Client: The target is an SMI1/KNR4 family protein from Enterobacterales.

Target sequence: MLEKIEFLGGEISPFKNTEKERALDDLLMITGRLPDDYRGFLYDYGGVVKFNCIVIFKGIEMSVWADNKGFDTIDYFYGLLDLNKDYLLANAINTYKEYFKMLWIPIGCSSGGNQICLCIKGNKKGSVWFWDHEMDPIINNKPSSGLTLIASSFNEFISKLEKEEVDNSPSKAISISLDF

Starting minibinder: GLTLDVLLIDPKTKKPVFEFKDIPIPSPTHAKVELEVPIPESVKELEVRAYLFDDGKVTRIKPKSAKITEL

Co-folded model of the target and the binder:
Amino acid sequence: MLEKIEFLGGEISPFKNTEKERALDDLLMITGRLPDDYRGFLYDYGGVVKFNCIVIFKGIEMSVWADNKGFDTIDYFYGLLDLNKDYLLANAINTYKEYFKMLWIPIGCSSGGNQICLCIKGNKKGSVWFWDHEMDPIINNKPSSGLTLIASSFNEFISKLEKEEVDNSPSKAISISLDF
Amino acid sequence: GLTLDVLLIDPKTKKPVFEFKDIPIPSPTHAKVELEVPIPESVKELEVRAYLFDDGKVTRIKPKSAKITEL
């Protein structure tokens, strides 16, 4: 796990262990017990995990956002601690809690503000999912077409992460003007 | 504050060919965004999507107008 994330440019935040322990305890009061692999990741990294490259993955199911080869992206993982509220896991959970009813939690952000989510309750606990934020994730107590399976565990999800290849194809310059 | 992400999507692949992230804007109804970007020459058609971030909450917004010009 740590070797893959470090290869992709992820860095461990310099928070003290006592700070991380307290933040994790506070989080677990909200979520209940988290899958061991994800909890370990949160503690080890402490803060937001960003990458130095474009990171792609191919989920078990094809999301609405996936390219025609089945790939989606992840921009960053939320952290236990961060000076920027927008990167805090607890804030992300609160922001989307009415959508997920605490059956899933957002754990990372993808293109367009889509969320990488972790199932934390029931027989799918530990599995990782892609949420198209333009759709309700749960309909009739089941995942909607906007909530698609990426991996059966957090460790499996990490193993799916790849660095996107640098594209040396010919390019053209364009100008775009948007008026809102 | 308010920020905007702008995605340029190749409809043939469904893949963003370029993403502009964290563009500061003064309001969702009085913003003008001008961008110059390289895109692959093979891309003949683009879909433009814009996403407003307001205190962490994301919603899709549509521009009143969009103009694309090759340079």
């Amino acid at each position: 796990m740590l070797e893959k994330i470090e290869f992709l440019g992820g860095e461990i935040s310099p928070f003290k262990n006592t700070e991380k322990e307290r933040a994790l305890d506070d989080l677990l009061m909200i979520t209940g017990r988290l899958p061991d692999d994800y909890r370990g990741f949160l503690y080890d990294y402490g803060g937001v995990v960003k990458f130095n490259c474009i990171v792609i993955f191919k989920g078990i199911e094809m999301s609405v956002w996936a390219d025609n080869k089945g790939f989606d992206t992840i921009d960053y993982f939320y952290g236990l601690l961060d000076l920027n509220k927008d990167y805090l896991l607890a804030n992300a959970i609160n922001t989307y809690k009415e959508y997920f009813k605490m059956l899933w939690i957002p754990i990372g952000c993808s293109s367009g503000g889509n969320q990488i989510c972790l199932c934390i309750k029931g027989n799918k606990k530990g599995s990782v999912w892609f949420w198209d934020h333009e759709m309700d994730p749960i309909i009739n107590n089941k995942p909607s077409s906007g909530l698609t399976l990426i991996a059966s565990s957090f460790n499996e999800f990490i193993s799916k992460l790849e660095k996107e290849e640098v594209d040396n194809s010919p390019s053209k310059a364009i100008s775009i003007s948007l008026d809102f | 504050g308010l920020t905007l992400d702008v995605l340029l999507i190749d409809p043939k692949t469904k893949k963003p060919v370029f993403e502009f992230k964290d563009i500061p804007i003064p309001s969702p109804t009085h913003a003008k965004v001008e961008l110059e970007v390289p895109i692959p020459e093979s891309v003949k058609e683009l879909e433009v999507r814009a996403y407003l971030f307001d205190d962490g909450k994301v919603t899709r917004i549509k521009p009143k107008s969009a103009k694309i010009t090759e340079l």

Consultant: All structures and outcomes here are computed predictions, not measurements, and real binding may differ.

Client: What does V37I/V58I/K64P/S65A do to the binder?

Consultant: It is predicted to be harmful. Originally, binder V37 pairs backbones with target I174, K64 and S65 pair with target D179, and V58 rests against target G113 and H133. The variant cannot be placed reliably. Proline lacks a backbone NH, so K64P may disrupt strand pairing, though this step does not isolate it.

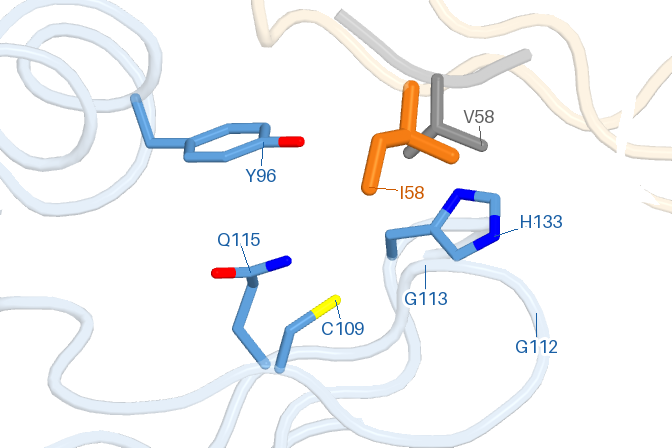
V58I overlaid on the earlier pose near target G113 and H133, with the old side chain gray, the new one orange and target residues blue. Each close-up shows one of several predicted models, with close polar atoms joined by dashes; the text counts only contacts that most of the models share.

Client: And L4M/I39K/E41Y?

Consultant: The modelled interface deteriorates. In the baseline, still the starting design, L4 touches target F180, I39 lies against target K172 and I174, and E41 meets target P170 through K172. No dependable pose emerges afterward. One possible cause is the new lysine's positive charge beside target K172.

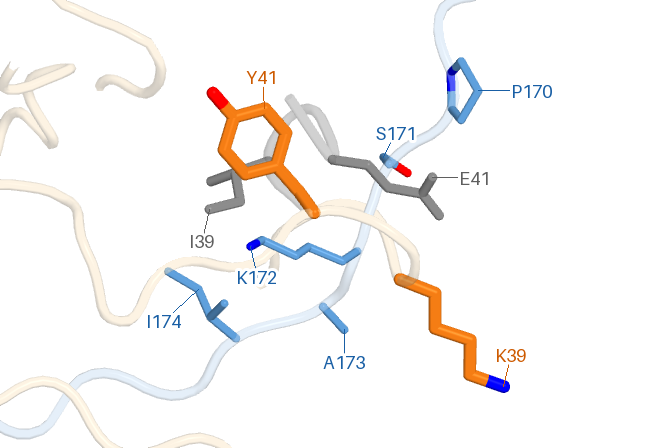
I39K/E41Y overlaid on the earlier pose, along target P170 through I174.

Client: What about A50W/F53Y/D55E/G56M?

Consultant: Predicted binding is weaker. Binder A50 originally touches target F180, F53 meets target G113, and D55 and G56 lie near target D86. Every replacement adds bulk, and D55E keeps a negative charge that could repel that aspartate. Crowding is plausible, but the variant's placement is too uncertain to tell.

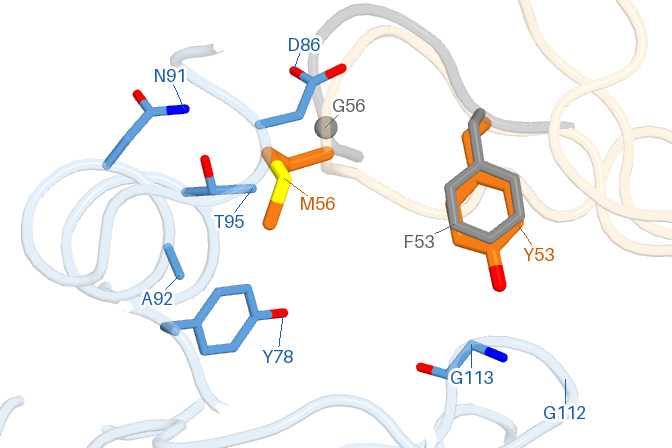
F53Y/G56M with target residues including D86, T95 and G113.

Client: How does I39V/L71A fare?

Consultant: It is predicted to be harmless, and the baseline stays. The smaller side chains give up some packing, but binder V39 still touches target I174 and A71 still touches target A173. Both keep their backbone hydrogen bonds, which may matter more here than size.

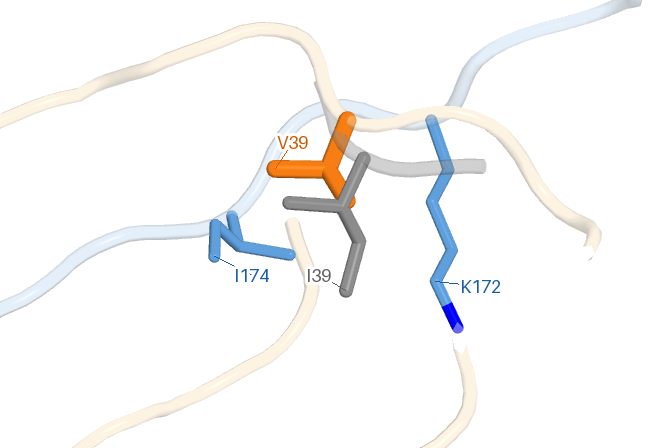
I39V beside target K172 and I174.

Client: What happens with P38D/I39R/L46A/F53D?

Consultant: The modelled interaction gets weaker. Binder P38 and L46 only graze the target, whereas I39 contacts target K172 and I174, and F53 contacts target G113. The variant has no trustworthy pose. Positive charge at binder position 39 is again a suspect, as is the loss of hydrophobic side chains.

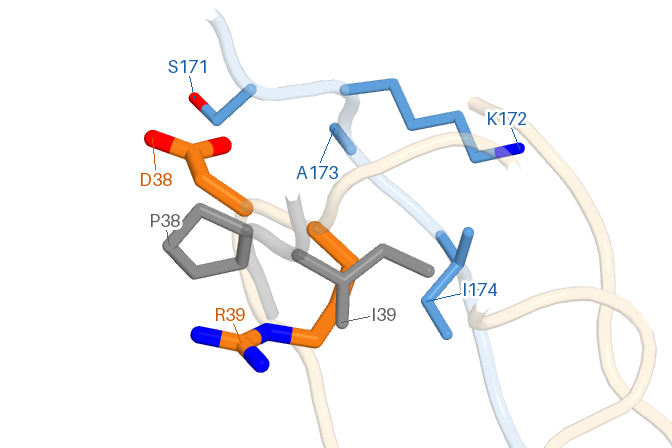
P38D/I39R overlaid on the earlier pose, along target S171 through I174.

Client: And P28D/V48F/K64I?

Consultant: Predicted binding is essentially unchanged, so the baseline stands. Binder D28 makes no lasting contact, while F48 reaches target I176 as well as L178. Binder I64 loses lysine's hydrogen bond to target F180 but still packs there and pairs backbones with target D179. That position apparently does not require lysine.

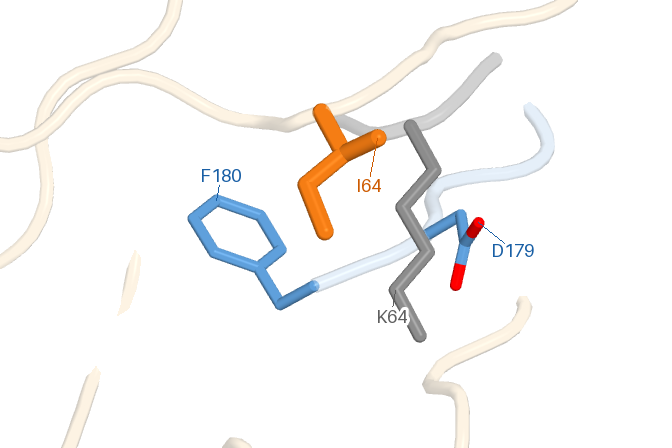
K64I beside target D179 and F180.

Client: What comes of E36Q/R49K/V58P?

Consultant: The modelled interface improves greatly, and this becomes the baseline. Where binder V58 met target G113 and H133, proline sits against target Y99, W131 and H133. Binder Q36 now packs against target S175, while K49 loses arginine's faint touch on target W65. Proline rings stack well on aromatic faces, an attractive explanation, although the replacements share the credit.

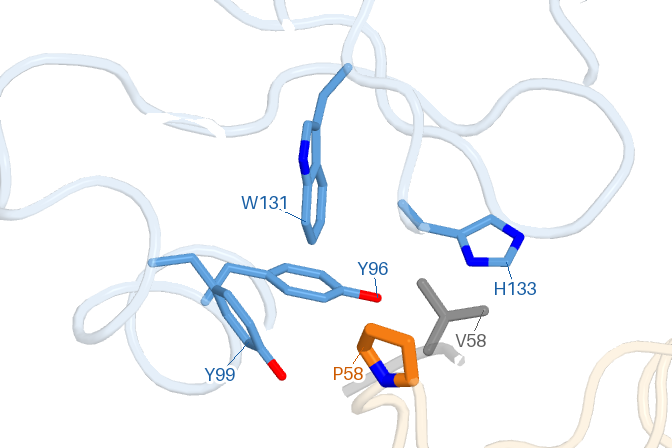
V58P among target Y96, Y99, W131 and H133, with the old binder overlaid on the new pose.

Client: How about P16R/R60K?

Consultant: Predicted binding is stronger, and both are carried forward. Binder P16 had no persistent contact, but arginine reaches target T73, forms a salt bridge with D75 and hydrogen bonds to S111. R60K trades contacts along target H133 through D136, including a salt bridge, for a hydrogen bond to the E134 backbone. Arginine seems suited to acidic target D75, but either replacement could drive the gain.

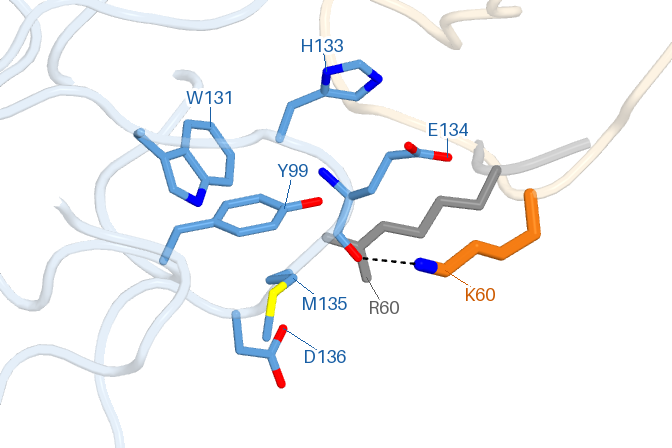
R60K near target H133, E134, M135 and D136.

Client: What does Y51W/T69K do?

Consultant: It is predicted to be harmful and is dropped. Binder W51 keeps tyrosine's contacts with target W65, H133 and E134, adding G112 and a hydrogen bond to E134. Binder K69 retains backbone pairing with target S175. These contacts do not explain the decline, though elsewhere binder K15 loses its salt bridge to target D67, and binder I68 leaves target I174.

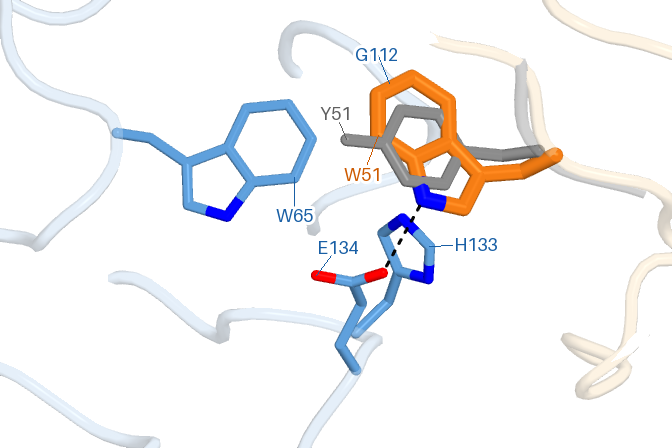
Y51W among target W65, G112, H133 and E134.

Client: And A31T/P38V/K67T/T69K?

Consultant: The modelled interaction gets stronger, giving a new baseline. Binder V38 packs against target S171 and A173, which proline only brushed. Binder positions 31, 67 and 69 keep their backbone bonds to target F180, S177 and S175, respectively. Valine and threonine favor extended strands, so this step may steady the existing pairing.

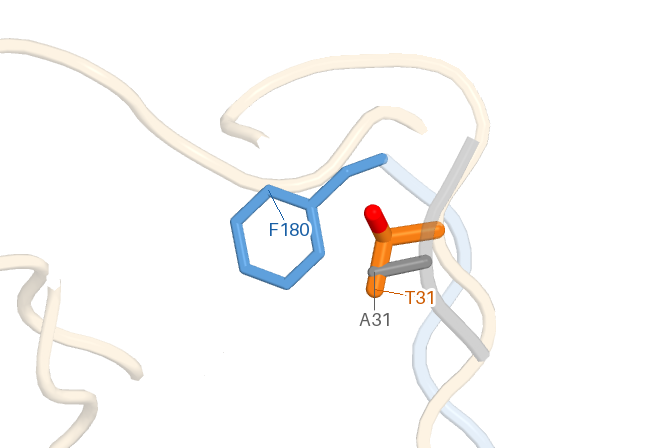
A31T beside target F180.

Client: What is the effect of K15A/E34P/S42A?

Consultant: The modelled interface deteriorates, so the baseline holds. K15A removes salt bridges to target D67 and E164, E34P loses a hydrogen bond to target S177, and S42A loses its bond to target D167. Those polar losses may be responsible, and proline could also distort the binder's strand.

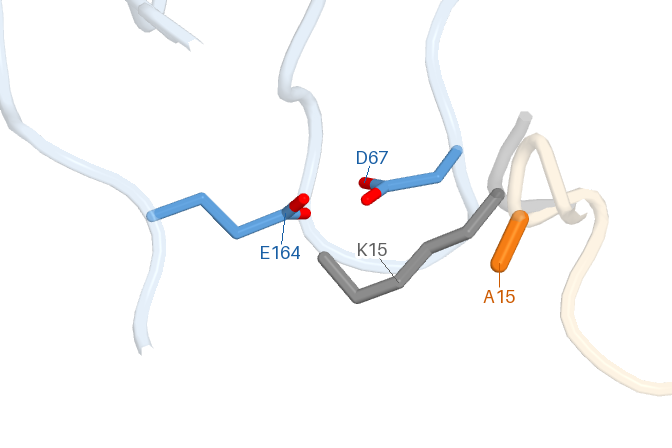
K15A near target D67 and E164.

Client: How does Q36E/Y51W/F53V/S65K turn out?

Consultant: Predicted binding is weaker, and nothing is kept. Binder E36 still touches target S175, and K65 adds packing against target D179. However, binder V53 loses phenylalanine's contacts with target G113 and H133, while binder W51 gains target G112 but loses W65 and E134. Both steps containing Y51W fare worse, suggesting that tyrosine fits better, though neither isolates it.

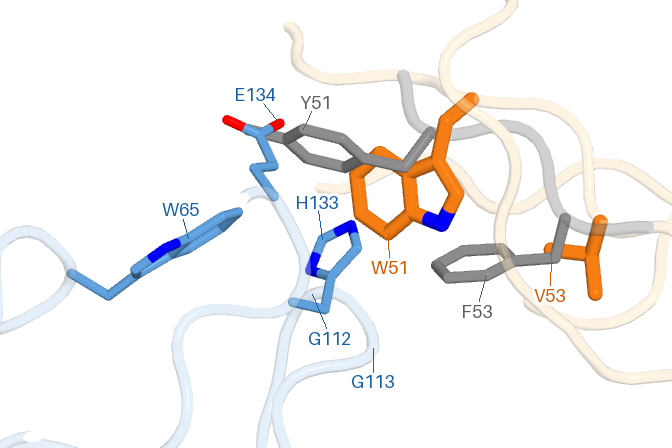
Y51W/F53V with target W65, G112, G113, H133 and E134.

Client: What about E41K/K69E?

Consultant: The pair is predicted to be harmless, leaving the baseline in place. Binder position 41 keeps its backbone bond to target P170 and its packing along P170 through K172. Binder position 69 stays paired with target S175. Backbone bonds need no particular side-chain charge, which may explain the tolerance.

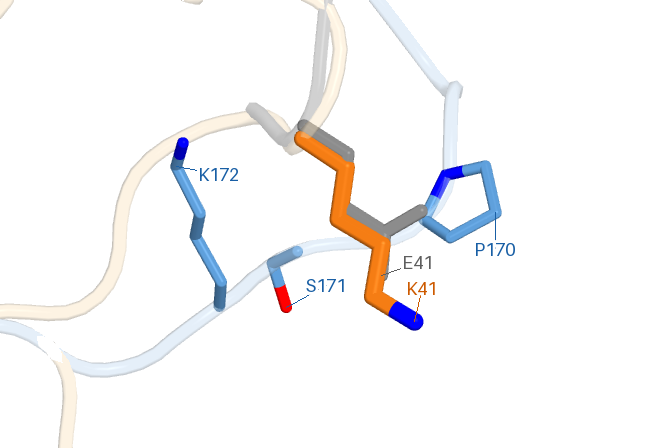
E41K beside target P170, S171 and K172.

Client: And T13A/R16I?

Consultant: The modelled interaction is about as strong, and the baseline remains. Binder A13 preserves the backbone bond to target N68. Binder I16 gives up arginine's contacts with target T73, D75 and S111 and leans on target W65 instead. The salt bridge thus looks dispensable, perhaps because hydrophobic packing compensates.

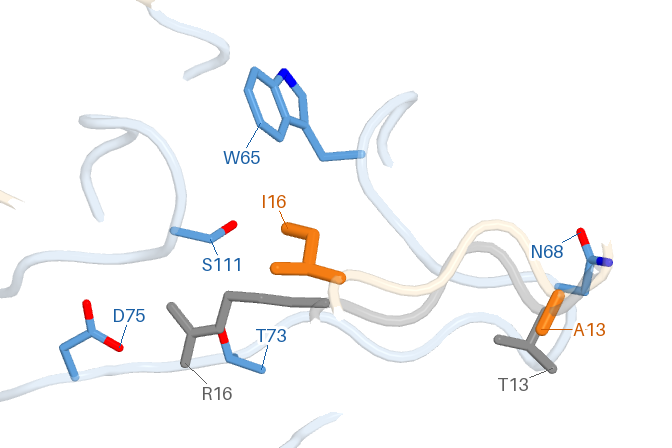
T13A/R16I with target W65, N68, T73, D75 and S111.

Client: What happens with Q36S/F53Q/K62H/P63V?

Consultant: This step is predicted to be harmful and is set aside. Q36S loosens packing against target S175, F53Q loses target G113 and H133, K62H removes a salt bridge to target E134, and P63V leaves only a glancing touch on target F180. With every position losing contact, none can be singled out.

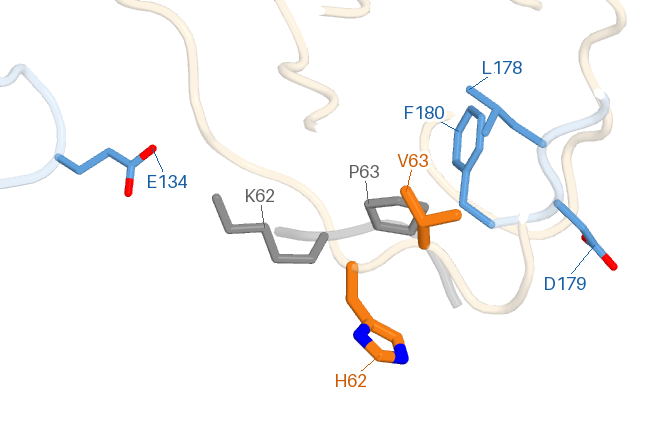
K62H/P63V near target E134, L178, D179 and F180.

Client: Which design is best overall?

Consultant: The baseline carrying P16R/A31T/E36Q/P38V/R49K/V58P/R60K/K67T/T69K, whose predicted binding is far stronger than at the start, with a confidently modelled interface.

Its sequence: GLTLDVLLIDPKTKKRVFEFKDIPIPSPTHTKVELQVVIPESVKELEVKAYLFDDGKPTKIKPKSATIKEL

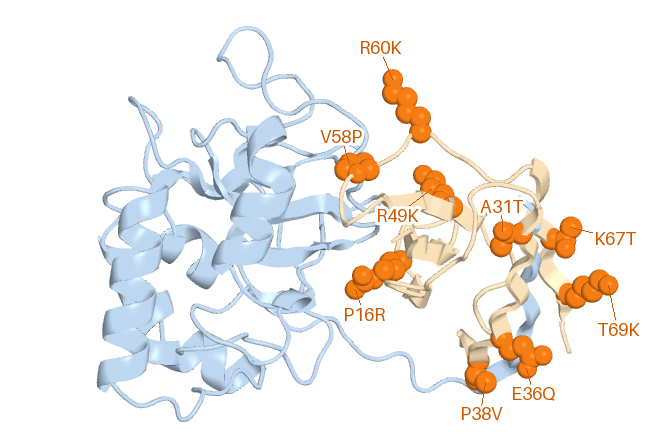
The final complex, with the target pale blue, the binder pale orange and side chains that differ from the start as orange spheres.

Client: What does this target want from a binder?

Consultant: The predictions favor backbone pairing along the target's tail, P170 through F180, using binder positions 30 to 41 and 64 to 71. Strand-friendly residues suit these stretches, with hydrophobic binder L35, V37, I39 and I68 covering target I174 and I176. Binder positions 41 and 69 tolerate a joint charge swap.

On the target's body, they favor binder P58 against target Y99, W131 and H133, with aromatic binder Y51 and F53 nearby. Positive binder K15 and K62 complement target D67, E164 and E134, while binder position 16 accepts arginine or isoleucine.

They disfavor variants with proline at binder position 34 or 64, positive charge at 39, tryptophan at 51, alanine at 15 or a nonaromatic residue at 53. Each preference is an inference, because every step combines replacements.